A minibinder for a winged helix-turn-helix protein

Our target is a winged helix-turn-helix domain-containing protein from Actinomycetes, possibly just one domain of it.

The target sequence: MEPEELTGAALLAACSALANPHRLRILGALADGRQYVSLLARQLGMSRPLLHMHLQKLQAAGLVTGSLELSEDGKAVKYFDAVPFALEITPQIVKSALPTLPDTATTAADPEKEASLCPPPTPECCSSSVSSS

The starting minibinder: SEEEIDALAYVIAEVFGDKELERDLKELIRANGDYDEFEKLLDKYYELKDSGQEEAAKKYAEEIKIIVRRKIREWKRRQ

Predicted starting complex, target first:
């Protein structure tokens, strides 16, 4: 398959992986080239467990790769590199990805409870900013 | 740091392959202040993995499992 079209599952995975400030900072640190894990942790001020959790999530989404390389001393050293990805996200691209999104309802007794999705008619619902939390 | 506690519990649960441990681990770390001990254990684990020593890392993960199970059992007994 040529990767010009995203599946809904791939789109969702990539967006989920990108939706975190630490993971964006990791990708930014890798933009100038691969980095050793120990240096990356020091550079970003992250503990190793925190860094590895985020790297695992990025790798599972296909946004980074990890490799072992021998140093000049002959010892193996782990590094990570950013995949040179480019995501274009528009309503039309999302529409094309919809057929491969996970289903939301599949039971034989489909409840009509979600038919009341409309909120009550209140004129104050227009101000939904972050001022209350 | 709540995010660091969450990450530590997440990673330990991954080493165990048991996601239900994650909740118990968060509560244990908050109650006993074992963060530094678990961080050192995981730091050594990742040092082994990051240097390609997969069998040593697997053996060390089993030691981590023993330590974690013992600490959870002792914490629950003290409830």
């Amino acid at each position: 398959m040529e990767p010009e079209e995203l599946t809904g599952a791939a789109l969702l995975a990539a967006c989920s992986a990108l939706a975190n400030p630490h993971r964006l900072r990791i990708l930014g640190a890798l933009a100038d080239g691969r980095q050793y894990v120990s240096l990356l942790a020091r550079q970003l001020g992250m503990s190793r467990p925190l860094l590895h959790m985020h790297l695992q999530k990025l790798q599972a989404a296909g946004l980074v790769t990890g490799s072992l390389e021998l140093s000049e001393d002959g010892k193996a050293v782990k590094y990570f590199d950013a995949v040179p990805f480019a995501l274009e996200i528009t309503p039309q691209i999302v529409k094309s990805a919809l057929p491969t999104l996970p289903d939301t309802a599949t039971t034989a007794a489909d409840p009509e409870k979600e038919a009341s999705l409309c909120p009550p008619p209140t004129p104050e619902c227009c101000s939904s900013s972050v001022s209350s939390s | 740091s709540e995010e660091e506690i969450d990450a530590l519990a997440y990673v330990i649960a991954e080493v165990f392959g048991d996601k239900e441990l994650e909740r118990d681990l968060k509560e244990l770390i908050r109650a006993n202040g074992d963060y530094d001990e678990f961080e050192k254990l995981l730091d050594k684990y990742y040092e082994l993995k990051d240097s390609g020593q997969e069998e040593a890392a697997k053996k060390y993960a089993e030691e981590i499992k023993i330590i974690v199970r013992r600490k959870i059992r002792e914490w629950k007994r003290r409830q």

Every structure and binding outcome here is computed, and none has been measured.

Step 1. We begin with E47R/D50Q, in the third helix of the starting design, our current lead. The binder's Glu47 grazes target Arg48, while its Asp50 rests against Val37, hydrogen-bonds to His52 and meets Lys78 backbone to backbone. Per the model, binding moves downward. No reliable pose emerges. Making the binder more positive beside an arginine and a lysine may be unfavorable, but we cannot separate the replacements.

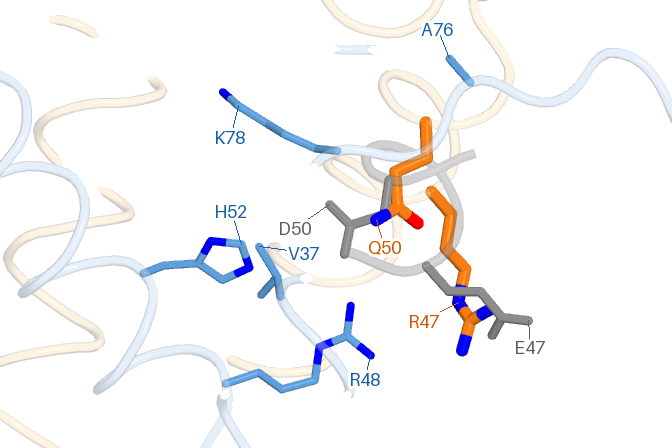
E47R/D50Q near target Val37, Arg48, His52 and Lys78, with old side chains gray, new ones orange and target residues blue. The close-ups each come from a single predicted structure, whose polar contacts are dashed; the description keeps to bonds found in a majority of the models.

Step 2. Next is E47L/G52E. Binder Glu47 only brushes target Arg48, as loop residue Gly52 does target Leu68. When you put this pair in, predicted affinity falls. Again the model cannot place the binder with confidence. The loop may need glycine's small size and flexibility, though Leu47 could also be responsible.

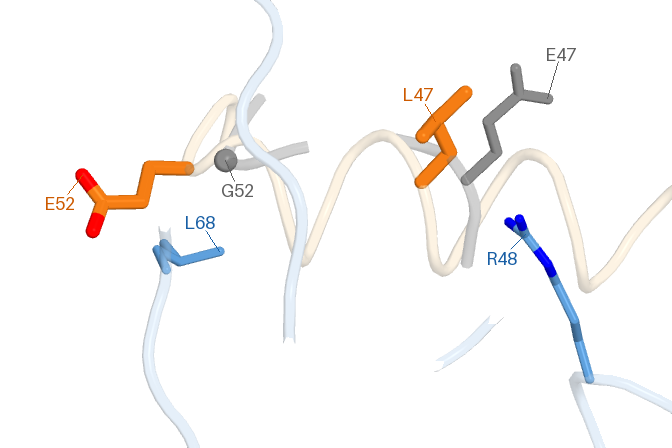
E47L/G52E near target Arg48 and Leu68.

Step 3. Now we take E47Q alone, removing the charge from the side chain that skims target Arg48. Predicted binding comes out about the same. Gln47 lies more fully against the arginine, to no benefit, so the negative charge here seems dispensable.

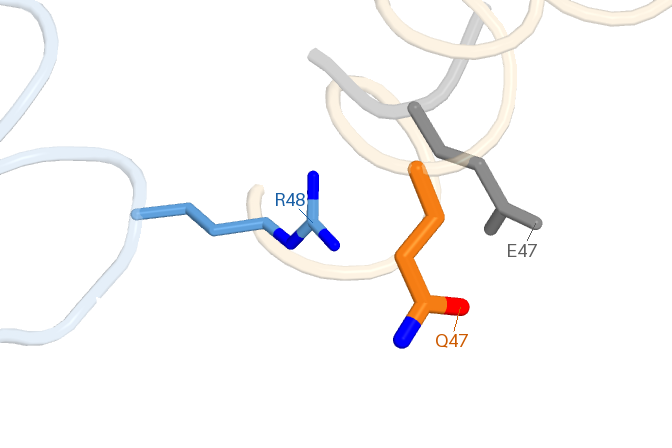
E47Q beside target Arg48.

Step 4. V11Y/Y46L involves the first and third helices. Binder Val11 sits on target Pro49 and Met53, and Tyr46 on His52. The predicted affinity is essentially unaltered. Tyr11 hydrogen-bonds to Gln56 and to the backbone of His52 and Met53, and Leu46 covers Arg48, Pro49 and His52. Meanwhile, binder Tyr10 leaves Met53, so the gains may be offset.

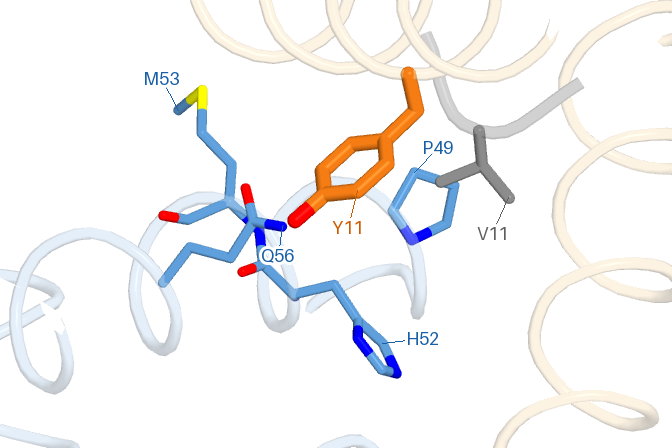
V11Y with target Pro49, His52, Met53 and Gln56.

Step 5. V11I/Y46S changes the same binder residues, the valine on target Pro49 and Met53 and the tyrosine on His52. In this variant, the modelled hold on the target is weaker. There is no dependable pose to inspect. Since the previous pair is tolerated, I suspect serine is too small and polar to cover His52, but Ile11 remains a possible cause.

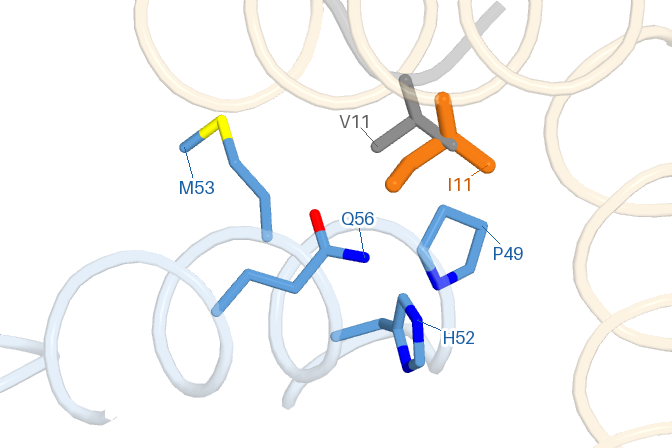
V11I with target Pro49, His52, Met53 and Gln56.

Step 6. A7Y puts a ring in the first helix, where alanine meets target Leu50 and Met53. Computed binding moves neither up nor down against the current lead. Tyr7 keeps only Met53. Binder Glu3 loses its hydrogen bond to His22 while Glu39 gains one to Ser47, suggesting that this pose can shift to make room.

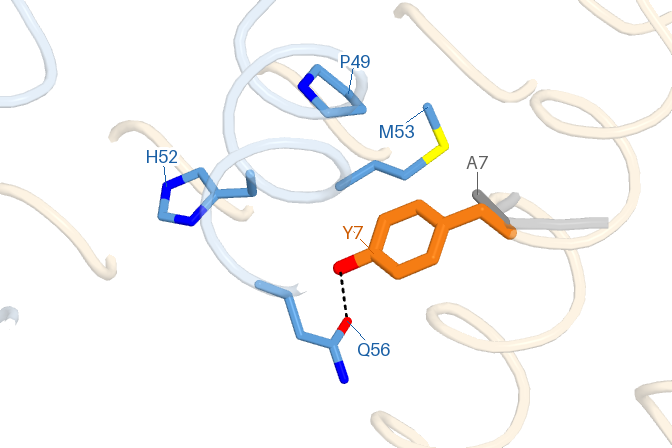
A7Y near target Pro49, His52, Met53 and Gln56, with the old binder laid onto the new pose.

Step 7. With E47N we return to the glutamate at the fringe of target Arg48. Put asparagine there, and predicted affinity holds. The contact stays marginal, and binder Asp50 slips off Val37 at no apparent cost. Position 47 seems content with either neutral amide.

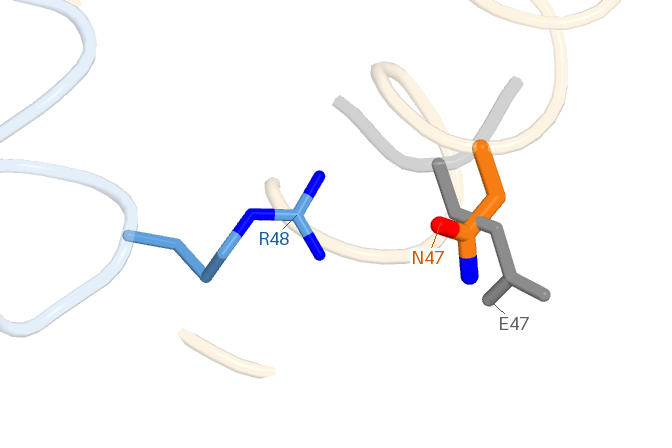
E47N beside target Arg48.

Step 8. Y10F removes the hydroxyl from a first-helix ring that leans on target Met53. Binding is predicted to stay about level. Phe10 retains Met53 and also reaches Lys57. Presumably the ring does the work, as aromatic faces suit methionine's flexible, nonpolar side chain.

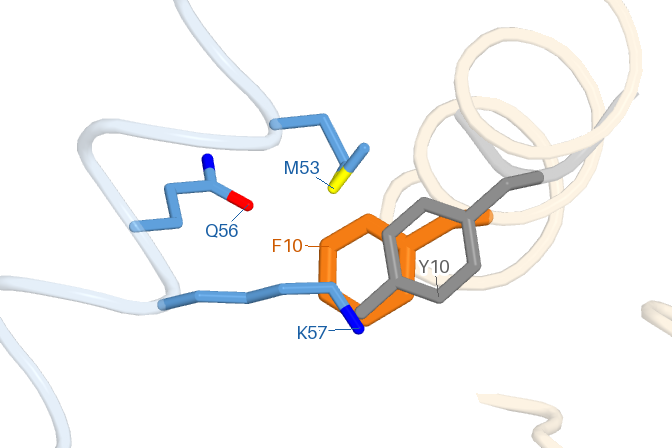
Y10F with target Met53, Gln56 and Lys57.

Step 9. E3Q/E39Q neutralizes two binder glutamates: Glu3 hydrogen-bonds to target His22, and Glu39 lies against Ser47. Computed affinity remains in the same class. Gln3 finds no lasting partner, Gln39 just skirts Ser47 and Pro49, and binder Tyr10 picks up Gln56. Neither acid appears essential.

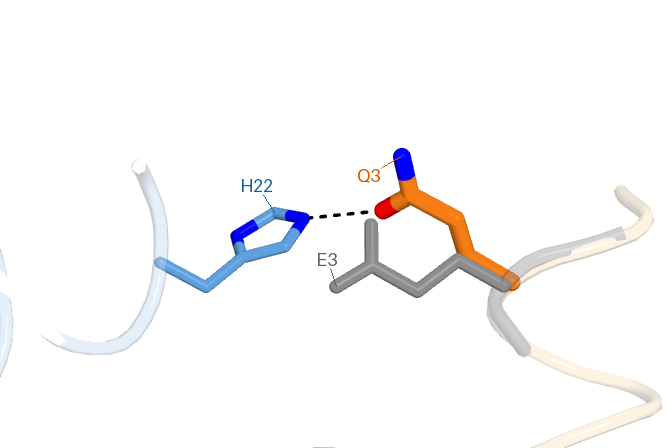
E3Q near target His22, with the old binder laid onto the new pose.

Step 10. In Y35W/Y46F, we replace binder Tyr35, hardly in contact with target Ser47, and Tyr46, which rests on His52. The predicted hold on the target is about unchanged. Trp35 makes no consistent contact, while Phe46 covers Pro49 as well as His52. The hydroxyl at position 46 looks unnecessary.

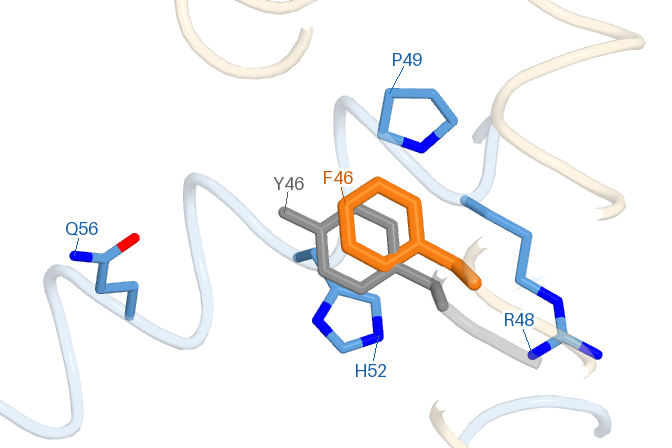
Y46F with target Arg48, Pro49, His52 and Gln56.

Step 11. Y46F/K65A pairs that replacement over target His52 with one at a fourth-helix lysine that has no regular target contact. Per the model, binding stays roughly where it was. Phe46 remains on His52, Ala65 stays clear of the target, and binder Asp50 loses its backbone hydrogen bond to Lys78. Keeping the ring probably preserves what matters.

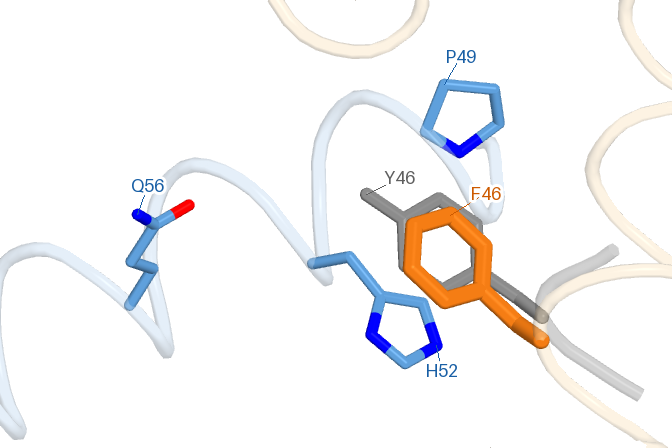
Y46F with target Pro49, His52 and Gln56.

Step 12. D43Y replaces the third-helix aspartate that lies against target Arg48 and forms a salt bridge with it. With tyrosine there, predicted affinity drops. The model settles on no trustworthy pose. The ring may be too bulky beside the arginine, and this result alone does not show that the charge is needed.

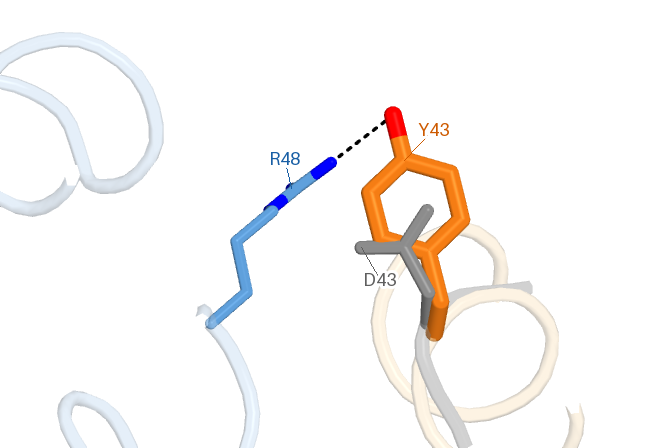
D43Y beside target Arg48.

Step 13. D24Y takes us to the second helix, where the aspartate has no persistent contact with the target. Predicted binding improves, and this becomes the current lead. Tyr24 stays off the target too. Binder Val11 loses its packing on Pro49, Asp50 its packing on Lys78, and Asp43 its salt bridge to Arg48. These contacts do not explain the gain, which may arise indirectly through the binder's own fold.

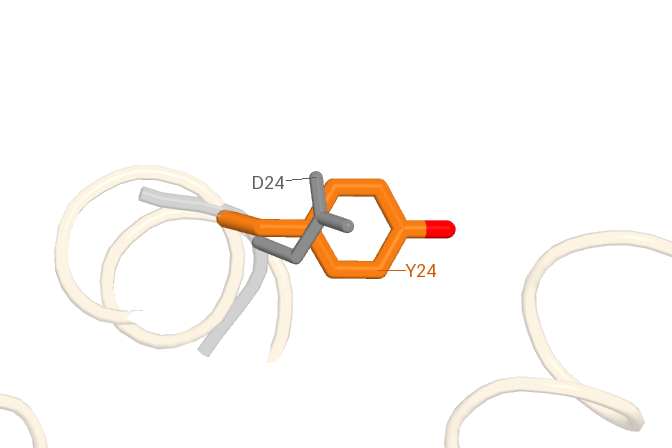
D24Y, with the old binder laid onto the new pose and no target residue near enough to draw.

Step 14. On this background we try D43N/Y46F. Binder Asp43 now only grazes target Arg48 and Pro49, while Tyr46 covers both of them and His52. Predicted affinity is greatly improved, and we carry both replacements forward with Tyr24.

The new side chains keep the same partners, and the differences lie elsewhere. Binder Glu4 gains a hydrogen bond to Ser47 and packs against Leu50, and Ala7 reaches Pro49. Val11 leaves Met53, and Asp50 gives up its hydrogen bond to His52. The first helix may simply be better seated. Phe46 brings no gain in its earlier pairings, so Asn43 or the combination may matter, but no variant isolates the cause.

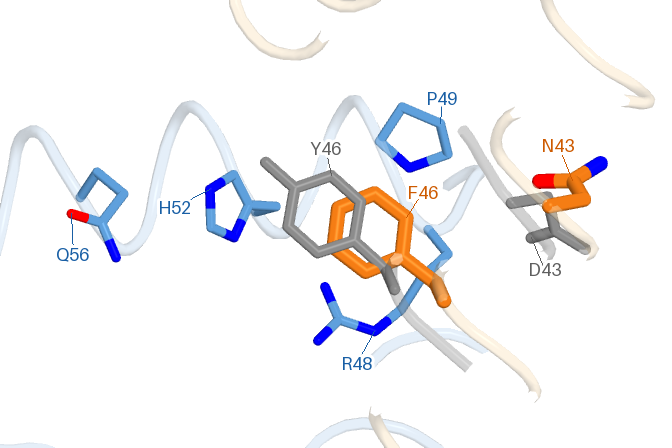
D43N/Y46F with target Arg48, Pro49, His52 and Gln56.

Step 15. E4D/E14R alters the first helix. Binder Glu4 hydrogen-bonds to target Ser47 and touches Leu50, while Glu14 lies against His52 and hydrogen-bonds to it. This variant's modelled hold is far weaker than the current lead's. The shorter Asp4 scarcely reaches its partners, Arg14 lies on Gln56 instead, and binder Val11 loses His52. Losing the hydrogen bonds at both ends of the helix is a likely cause, though we cannot divide the blame.

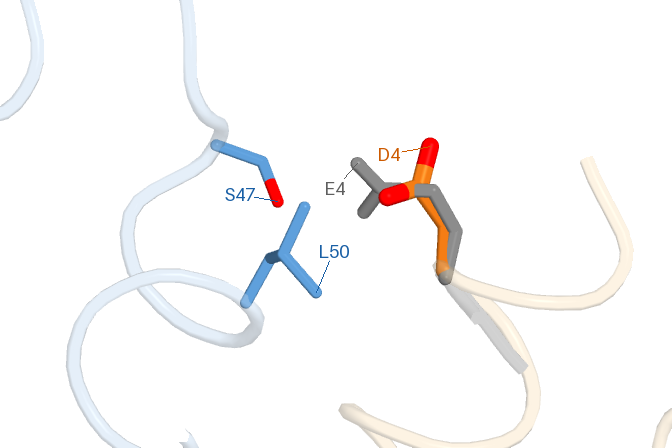
E4D near target Ser47 and Leu50.

Step 16. Y10W enlarges the binder ring that now spans target His52, Met53 and Gln56. Computed binding moves neither way to any real extent. Trp10 keeps those partners and adds Lys57, while binder Ala7 loses Pro49. This site seems open enough for any of the rings tried.

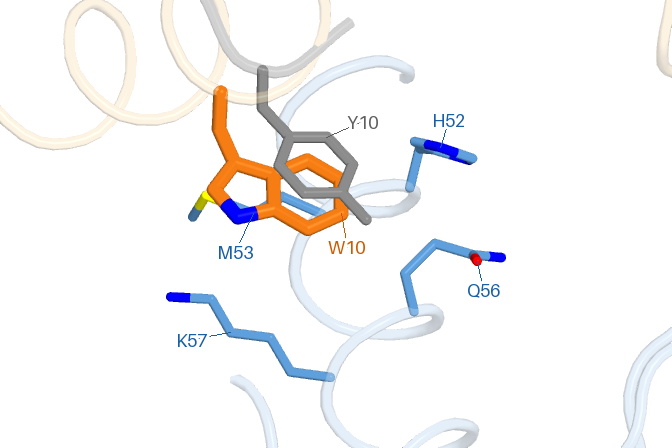
Y10W with target His52, Met53, Gln56 and Lys57.

Step 17. We revisit A7Y, with the alanine now nestled among target Pro49, Leu50 and Met53. When you put tyrosine here in the current lead, predicted affinity falls sharply. Tyr7 touches Pro49, His52 and Met53 and hydrogen-bonds to the Met53 backbone. But binder Glu3 and Glu4 lose their hydrogen bonds to His22 and Ser47, and Tyr10 leaves Met53. New contacts from Glu3, Glu39 and Asn43 do not compensate. A ring that the earlier pose accommodates seems to displace this more closely seated helix.

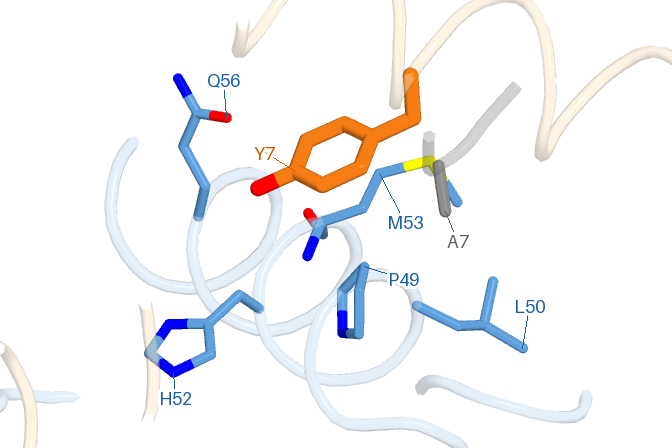
A7Y with target Pro49, Leu50, His52, Met53 and Gln56.

Step 18. L8Y replaces the neighboring binder leucine, which rests on target Pro49. Predicted binding is much as before. Tyr8 stays on the proline, while binder Glu3 adds packing on His22 and Glu4 leaves Leu50. Either side chain apparently covers the proline adequately.

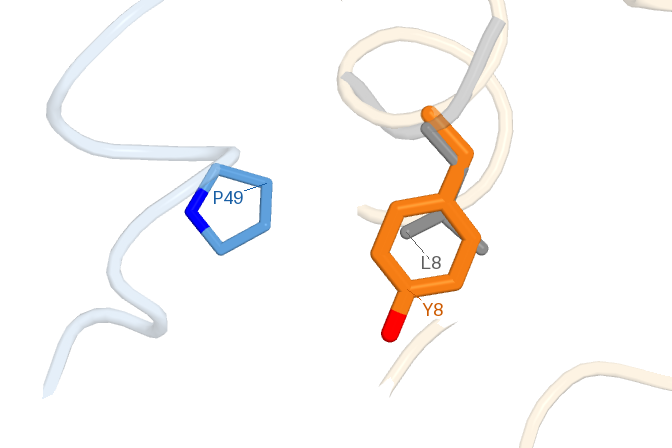
L8Y beside target Pro49.

The best design overall comes from step 14 and carries D24Y/D43N/Y46F. It has a confidently modelled interface and is predicted to bind far better than the start.

Its sequence: SEEEIDALAYVIAEVFGDKELERYLKELIRANGDYDEFEKLLNKYFELKDSGQEEAAKKYAEEIKIIVRRKIREWKRRQ

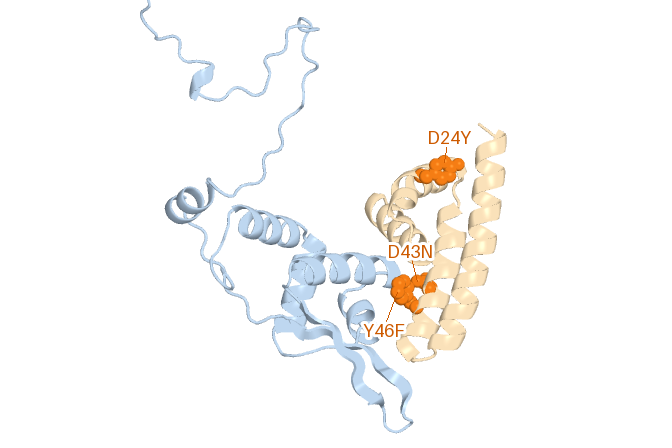
The final complex, with the target pale blue, the binder pale orange and the side chains that differ from the start as orange spheres.

So what does this target want? The predictions favor nonpolar cover for the helical patch formed by its Pro49, Leu50, His52 and Met53. On the binder, that means a small alanine at position 7, an aromatic ring at 10, leucine or tyrosine at 8, and the hydrophobic Val11, Leu42 and Phe46.

Around this patch, the favored design has polar anchors. Binder Glu4 and Glu14 hydrogen-bond to target Ser47 and His52, Asp50 forms a salt bridge with Arg48, and the Gly52 backbone bonds to that of Ala76. The predictions also favor keeping Asn43 with Phe46, and Tyr24 away from the interface.

They argue against tyrosine at 43, and at 7 once the first helix is closely seated. Shortening Glu4 while reversing the charge of Glu14 is strongly disfavored. Serine at 46, glutamine at 50 and glutamate at 52 also call for caution, though each appears only alongside another replacement.